# Side chains at the interface of a minibinder and a bacterial phosphatase

The starting design is a 67-residue minibinder that rests its third and fourth helices against the target, with an acidic tail lying alongside. The target sequence comes from a bacterial protein described as a DSP-PTPase phosphatase fused to an NAD+ kinase domain. All structures and binding effects here are computed, not measured.

Target: MLEDIKNYYQVNPNIATSGQPTSEQFQVIKNAGYETVINLALPTSDQALANEAAIVTGLGMPYFNIPVVWEAPKLDDVRWFFSVMEALKERKVWVHCAVNKRVSCFVYLYQKYGLNLSEKDARYPMYNIWQPNEIWQHFIFEVGDFYERQKLAND

Starting design: MESIKDYLKKKFLAKGATEEEFEKFYKENPAYFEFLEGHKDEMSEKKKEKIFQSSYDEAMGLDDEDQ

Co-folded model of the target and the binder:
């Protein structure tokens, strides 16, 4: 069951998020019709599966790892994430990290600034995972400022 | 039904937080508590427990995911 995957959340029909799946749970993800996996955790973290890329690609799904440092997320990480999500907009995508905290913030930013959802709608999945801490609140503000400035420059 | 504030405060104190530590977390996160209160009837007991654990770890500085 998808609901047994650590901190699973169904964001919309095409985007699901979670913490670290087990090796066996990637087969459940494939069987549910997901077409690709994006991992925002570091491959060196304690919760990482050493062979995750091999497991996911062995099931026939492309695999993307955008390693986001927990205590120091960067704007460039978000820009990579937006690019990958845009390329995959027609597909069912599974996005995970260790416990879904990093992913919940990245998906919030993508929904708010990439998909132009309202603040209330964009924050809803993230608040189902956690209230972001001070580091992540500051990061969200900085990224939002960047995209608001970019929007004004293009107008 | 018990407010989500009273529920979380009770759980915080039982785990060893002070009232001052809980009130600080509460006062710093008004949008989050508005969200929780508006959705408390949709939450299972398992979900409320995960919310408590996540909130407690955040308020008390116990996040160490990057290890």
């Amino acid at each position: 069951m998808l609901e047994d995957i650590k901190n699973y959340y169904q964001v919309n029909p095409n985007i699901a998020t979670s913490g670290q799946p087990t090796s066996e749970q990637f087969q459940v993800i494939k069987n549910a019709g997901y077409e690709t996996v994006i991992n925002l955790a570091l491959p060196t973290s304690d919760q990482a599966l050493a062979n995750e890329a091999a497991i996911v690609t062995g099931l026939g799904m492309p695999y993307f790892n955008i390693p986001v440092v927990w205590e120091a997320p960067k704007l460039d990480d978000v820009r990579w994430f937006f690019s990958v999500m845009e390329a995959l907009k027609e597909r069912k995508v599974w996005v995970h990290c260790a416990v879904n905290k990093r992913v919940s913030c990245f998906v919030y930013l993508y929904q708010k600034y990439g998909l132009n959802l309202s603040e209330k709608d964009a924050r809803y999945p993230m608040y189902n995972i956690w209230q972001p801490n001070e580091i992540w609140q500051h990061f969200i503000f900085e990224v939002g400022d960047f995209y608001e400035r970019q929007k004004l420059a293009n107008d | 039904m018990e407010s989500i504030k009273d529920y979380l405060k009770k759980k915080f104190l039982a785990k060893g937080a002070t009232e001052e530590e809980f009130e600080k977390f509460y006062k710093e996160n008004p949008a989050y508590f508005e969200f929780l209160e508006g959705h408390k009837d949709e939450m299972s007991e398992k979900k409320k427990e995960k919310i408590f654990q996540s909130s407690y770890d955040e308020a008390m500085g116990l996040d160490d995911e990057d290890q």

On binder helix 3, Tyr32, Phe35 and His39 together cover the target's Tyr124, Tyr127, Asn128, Trp130 and Gln131, while the nearby binder Asn29 hydrogen-bonds to that glutamine. On helix 4, Lys47 bonds to the backbone of target Asn128, and Glu58 lies against target Asn133. In the tail, Asp63 forms a salt bridge with target Lys101.

Each variant is built from, and compared with, the best design so far, called the working design.

## 1. E65L

Carrying E65L, the binder is predicted to attach about as firmly as before. Glutamate and leucine alike only graze target Trp70 from this tail position, so the added hydrophobic surface apparently finds little to cover. The swap is not kept.

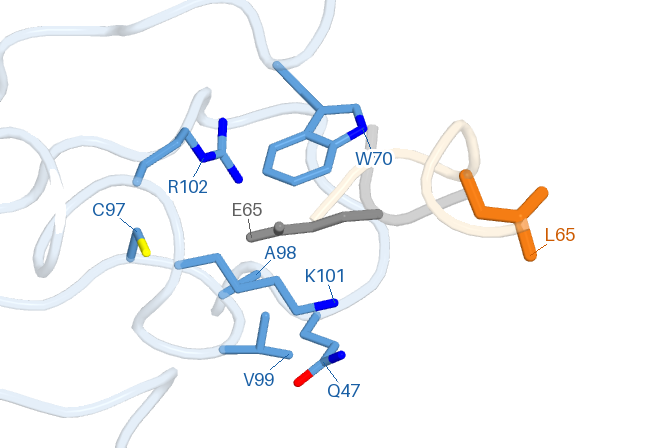
E65L near target Trp70, Val99 and Arg102, with the old side chain gray, the new one orange and target residues blue. Each close-up shows one of several predicted models, with close polar atoms joined by dashes; the text follows the consensus of the predictions, so the two can differ.

## 2. G38E and D64N

Under G38E and D64N, predicted affinity goes up. Neither old residue has a lasting contact. Now binder Glu38 brushes target Lys120, and the backbone of binder Asn64 hydrogen-bonds to target Trp70. Replacing glycine may steady helix 3, and shedding a charge may help the tail settle, but the effects cannot be separated. Both swaps enter the working design.

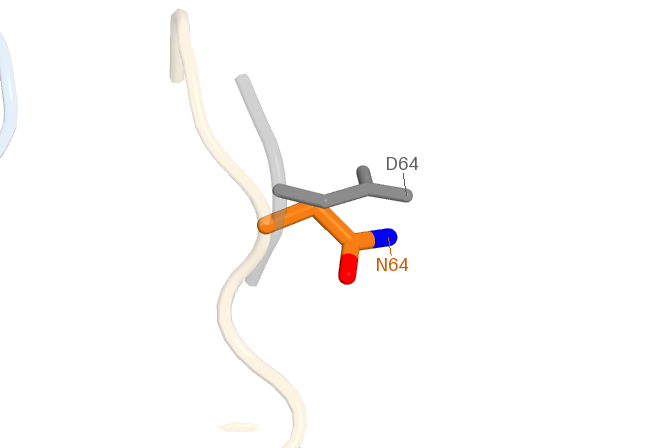
D64N, with no target residue near enough to draw.

## 3. A31F

Judged against the working design, the A31F variant's modelled hold is looser. On helix 3, the ring skims target Arg123 and Tyr127 just as alanine does, so the contacts do not explain the loss. Alanine stays.

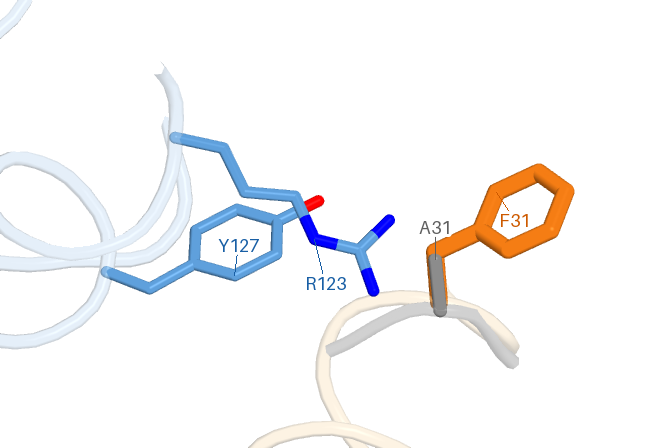
A31F beside target Arg123 and Tyr127.

## 4. K47Q and K50R

Carrying K47Q and K50R, the binder is expected to attach far more firmly. On helix 4, Gln47 gives up lysine's bond to the backbone of target Asn128. Where binder Lys50 bonds only to target Asn7, Arg50 lies against target Asn7 and Ile129 and bonds to the backbones of target Tyr8 and Asn128. Arginine's broad guanidinium group suits such bridging.

Binder Tyr32, Glu42 and Lys46 also gain hydrogen bonds, although binder Asp63 loses its salt bridge. Both swaps are carried forward.

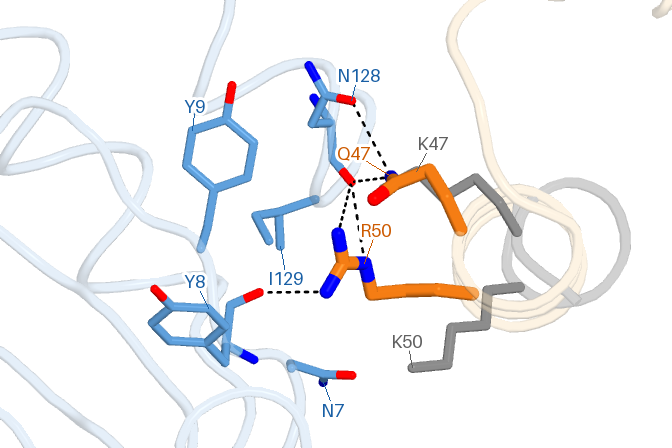
K47Q and K50R with target Asn7, Tyr8, Asn128 and Ile129.

## 5. E65D and Q67E

Under E65D and Q67E, computed affinity goes down. Binder Glu65 sits near the like-charged target Asp46, whereas Asp65 nestles against target Trp70 and Val99 and forms a salt bridge with target Arg102. However, binder Gln67's packing and hydrogen bonds around target Trp70, Val99 and Lys101 disappear with glutamate. The tail seems to trade one anchor for a poorer one, and neither swap is kept.

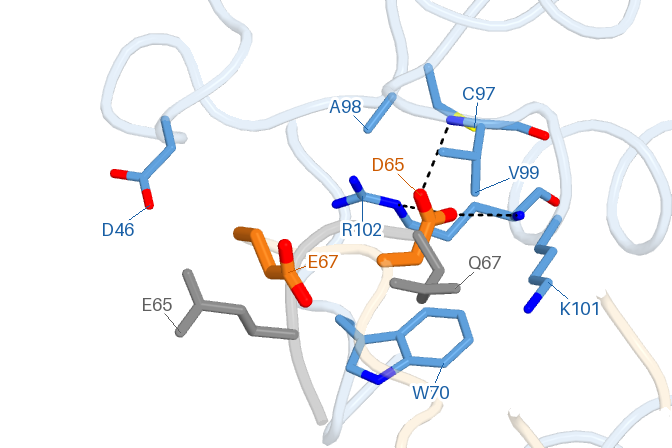
E65D and Q67E near target Asp46, Trp70 and Arg102, with the old binder laid onto the new pose.

## 6. Q47R and Q67K

With Q47R and Q67K, the predicted hold is neither noticeably firmer nor looser than the working design's. Binder Arg47 hydrogen-bonds to target Asn128, which glutamine only grazes, while binder Lys67 leaves the site at target Trp70, Val99 and Lys101. Gain and loss may cancel, and the working design stands.

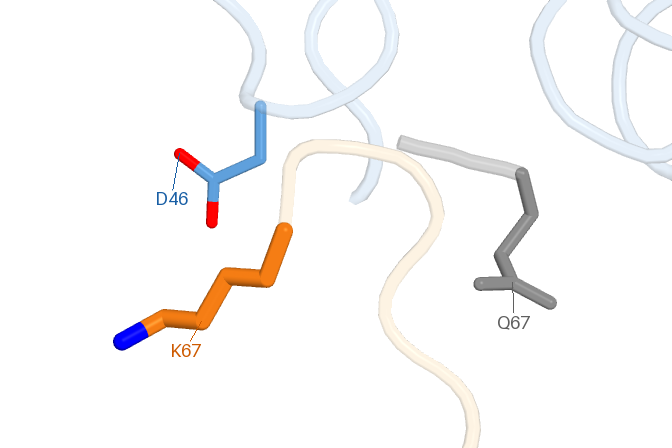
Q67K near target Asp46, with the old binder overlaid on the new pose.

## 7. S54R and E58N

Carrying S54R and E58N, the binder is predicted to attach less firmly. Both helix 4 positions add hydrogen bonds to the target backbone, but binder Arg54 brings positive charge close to target Lys101, and binder Tyr32, Glu42 and Lys46 lose their bonds. These costs may outweigh the gains. The pair is set aside.

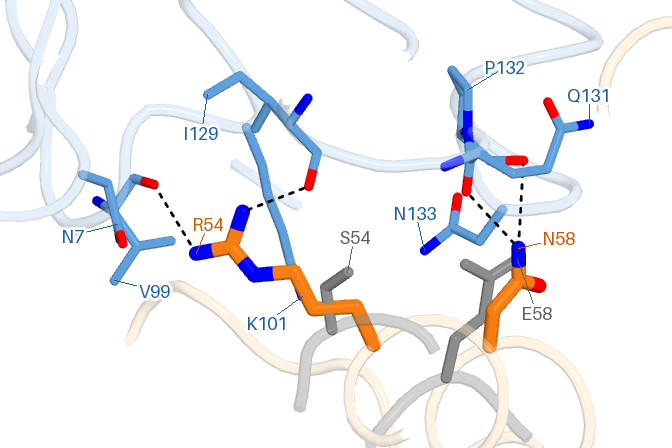
S54R and E58N among target Val99, Lys101, Ile129 and Asn133.

## 8. R50K

Under R50K, modelled affinity drops sharply. Binder Lys50 finds no stable partner, and arginine's bridge between target Tyr8 and Asn128 is gone. Positive charge alone is evidently not enough here. This lone reversal also points to binder Arg50 as a major source of the gain in variant 4, and arginine stays.

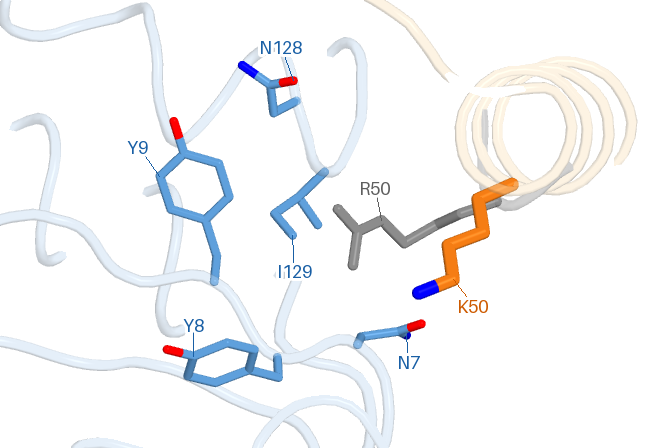
R50K with target Asn7, Tyr8, Asn128 and Ile129.

## 9. Q47F and E58Q

Judged against the working design, the variant with Q47F and E58Q has a far looser predicted hold. Little changes locally: binder position 47 still skims target Asn128, and position 58 still rests on target Asn133. Elsewhere, binder Arg50 loses its bond to target Tyr8, and binder Gln67 its bond to target Val99. The damage may be indirect, and both swaps are dropped.

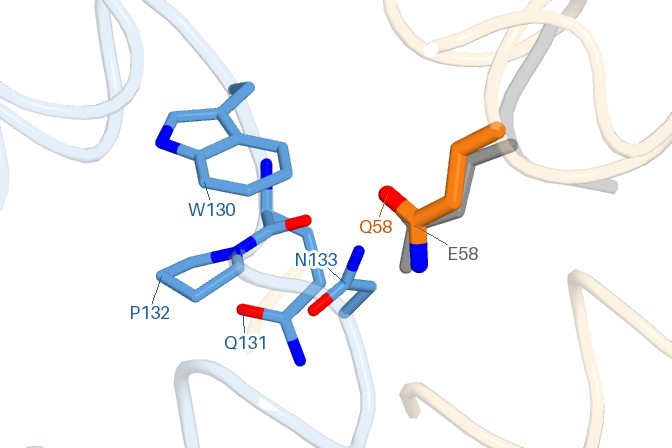
E58Q beside target Trp130, Gln131, Pro132 and Asn133.

## 10. R50W

Carrying R50W, the binder is expected to attach more firmly. Binder Trp50 gives up arginine's bonds to target Tyr8 and Asn128, spreads over target Asn7, Val99 and Lys101, and bonds to the backbone of target Ile129. An indole offers a wide face and a hydrogen-bond donor without a charge, which plausibly suits a site bordered by lysine. Binder Ser54 also switches its hydrogen bond from target Ile129 to Lys101. The swap joins the working design.

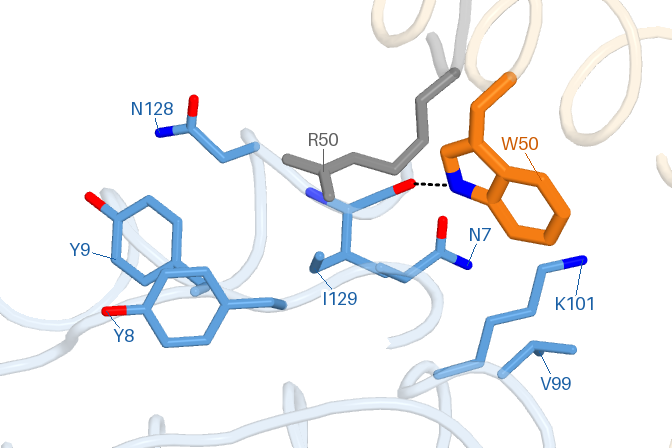
R50W among target Asn7, Val99, Lys101 and Ile129.

## 11. Y32F and D63M

Under Y32F and D63M, predicted affinity falls steeply. Binder Phe32 keeps tyrosine's packing against target Tyr127, Trp130 and Gln131. In the working design, binder Asp63 lies against target Trp70, bonds to it through the backbone and again pairs with target Lys101, whereas Met63 merely brushes the tryptophan. The tail swap looks the likelier cause, though it is not isolated. Neither is kept.

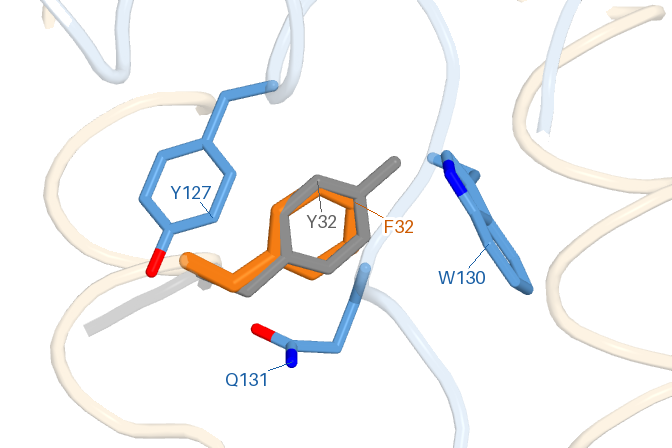
Y32F against target Tyr127, Trp130 and Gln131.

## 12. D63G and E65Y

With D63G and E65Y, the computed hold is far looser than the working design's. Binder Gly63 preserves the backbone bond to target Trp70 but has no side chain for packing or a salt bridge. Binder Tyr65 loses glutamate's close fit against target Trp70 and Val99. Either change could loosen the tail, and both are discarded.

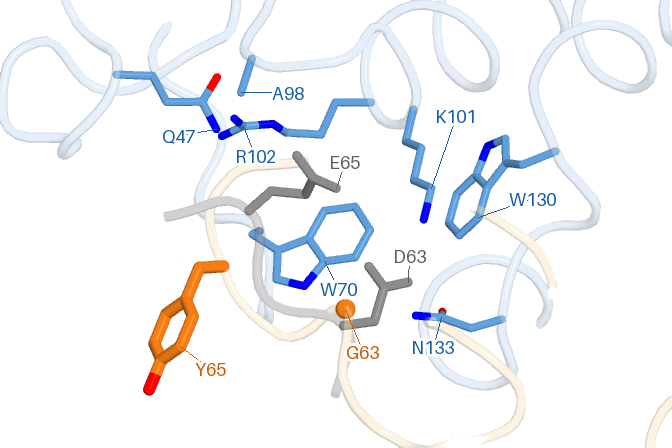
D63G and E65Y near target Trp70, Lys101 and Arg102.

## 13. A31I and N64V

Carrying A31I and N64V, the binder is predicted to attach with about equal firmness. Binder Ile31 sits more fully on target Tyr127 than alanine does, while Val64, like asparagine, only skims target Trp70 and Glu71. Packing lost at binder Phe35 and Glu65 may offset the gains. The working design is unchanged.

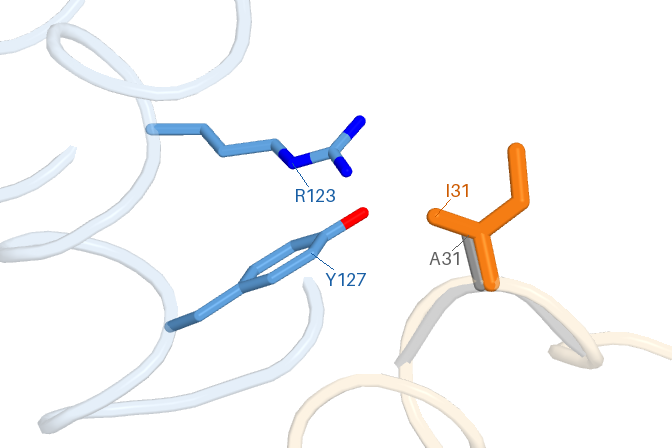
A31I beside target Arg123 and Tyr127.

## 14. E58M and D66I

Under E58M and D66I, modelled affinity goes far down. Binder Met58 rests on target Asn133 as glutamate does. Binder Ile66 exchanges aspartate's salt bridge with target Arg102 for packing against target Trp70, Val99 and Lys101, and binder Gln47 and Ser54 lose hydrogen bonds. Nonpolar contact seems a poor substitute for these polar ones. Neither swap goes forward.

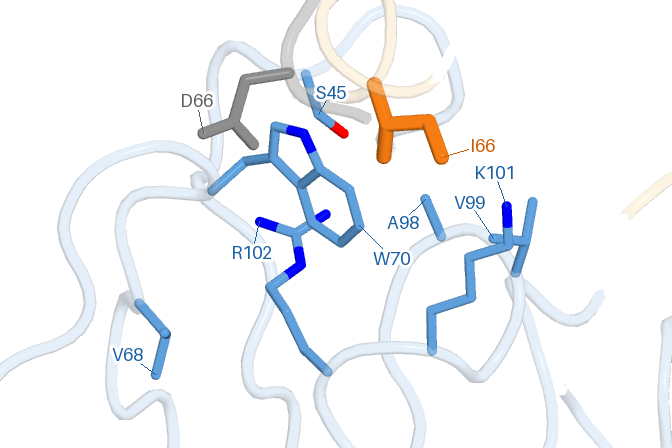
D66I among target Trp70, Val99, Lys101 and Arg102.

## 15. I51H

Judged against the working design, the I51H variant's predicted hold is about the same. On helix 4, histidine turns isoleucine's glancing contact into packing against target Asn128 and Ile129, and bonds to the former's backbone. Binder Gln47 loses its own bonds to that asparagine, so one partner may simply replace another. Isoleucine stays.

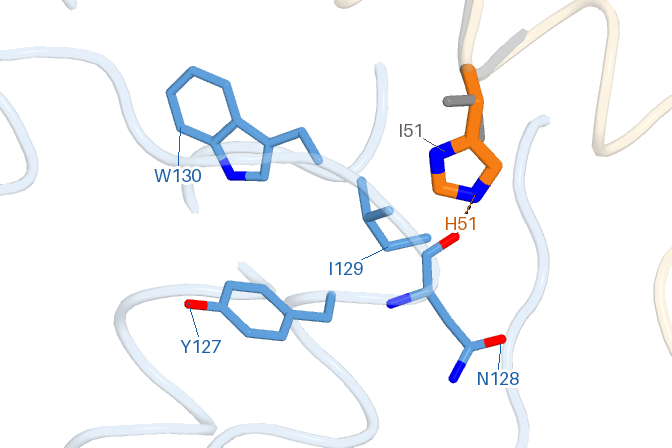
I51H with target Tyr127, Asn128 and Ile129.

## 16. E42K and W50K

Carrying E42K and W50K, the binder is expected to attach far less firmly. Binder Lys42 loses a light touch on target Tyr124, and of the indole's contacts, Lys50 retains only a brush with target Asn7. Variant 8 suggests position 50 as the main cause, although the charge reversal at 42 may contribute. Both swaps are dropped.

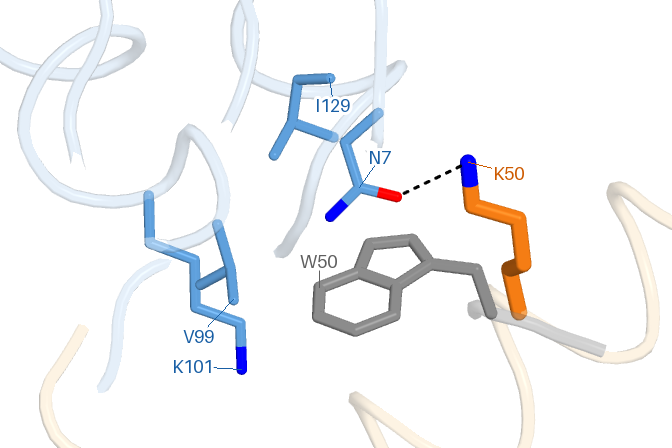
W50K with target Asn7, Val99, Lys101 and Ile129.

## 17. N29D and S54Q

Under N29D and S54Q, computed affinity drops a long way. Binder Asp29 still lies against target Gln131, but Gln54 leans on target Trp130 in place of serine's bond to target Lys101. The binder shifts, and its Gln47 loses its bonds to target Asn128. A longer side chain at 54 may fit poorly, though the new charge at 29 could also matter. The working design stands.

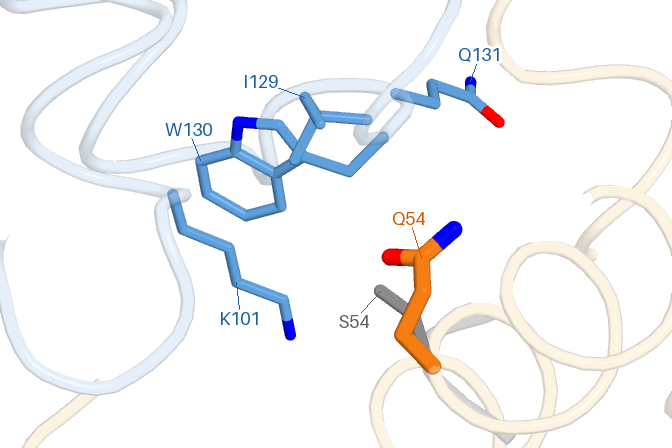
S54Q near target Lys101, Ile129 and Trp130.

## 18. Y32V and D63V

With Y32V and D63V, the predicted hold is far looser than the working design's. The binder cannot be placed reliably, so there are no new contacts to read. Removing both the ring that covers target Tyr127 and Trp130 and the charge that pairs with target Lys101 plausibly weakens separate anchors at once. Neither swap is kept.

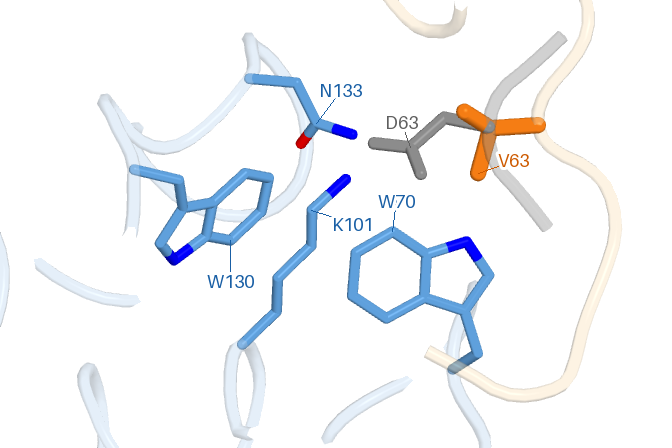
D63V with target Trp70, Lys101, Trp130 and Asn133.

## 19. W50D

Carrying W50D, the binder is predicted to attach far less firmly. Aspartate scarcely reaches target Asn7 and forms no salt bridge with target Lys101, while binder Gln47 loses its bonds to target Asn128. A short, charged side chain apparently cannot replace the indole's broad face. Tryptophan stays.

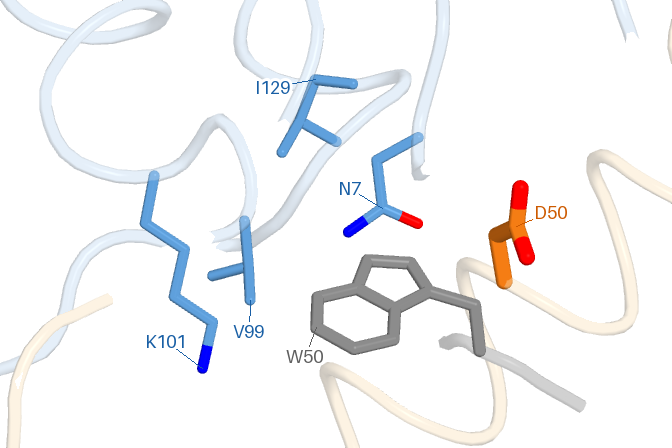
W50D near target Asn7, Val99, Lys101 and Ile129.

## The final design and what the target wants

The best design overall is variant 10, predicted to bind far better than the start. It differs from the start by G38E, K47Q, K50W and D64N.

Final design: MESIKDYLKKKFLAKGATEEEFEKFYKENPAYFEFLEEHKDEMSEKQKEWIFQSSYDEAMGLDNEDQ

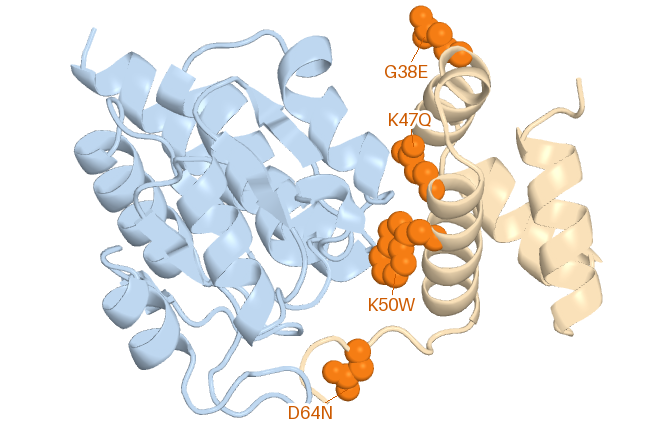
The final complex, with the target pale blue, the binder pale orange and side chains that differ from the start as orange spheres.

Most clearly, the predictions favor a large side chain with a flat, hydrogen-bond-donating group at binder position 50. Tryptophan, lying across target Asn7, Val99 and Lys101, does best and arginine comes next, while lysine and aspartate do far worse.

Around that anchor, the favored binder keeps Asn29, Tyr32, Phe35 and His39 over the target stretch from Tyr124 to Gln131, an interface built largely from aromatic rings. Helix 4 supplies polar partners: Gln47 for target Asn128, a small Ser54 for target Lys101 and Glu58 for target Asn133. The tail stays acidic, with Asp63 and Asp66 pairing with target Lys101 and Arg102, and Glu65 resting on target Trp70 and Val99. These preferences are less certain, because they rest mostly on paired swaps, and binder Phe35 and His39 are never varied.

The predictions argue against phenylalanine at binder position 31 and, more tentatively, against lengthening binder Ser54 or removing the acids at 58, 63 and 66. Added contacts often bring no predicted gain when existing ones are lost, so each swap is best judged across the whole interface.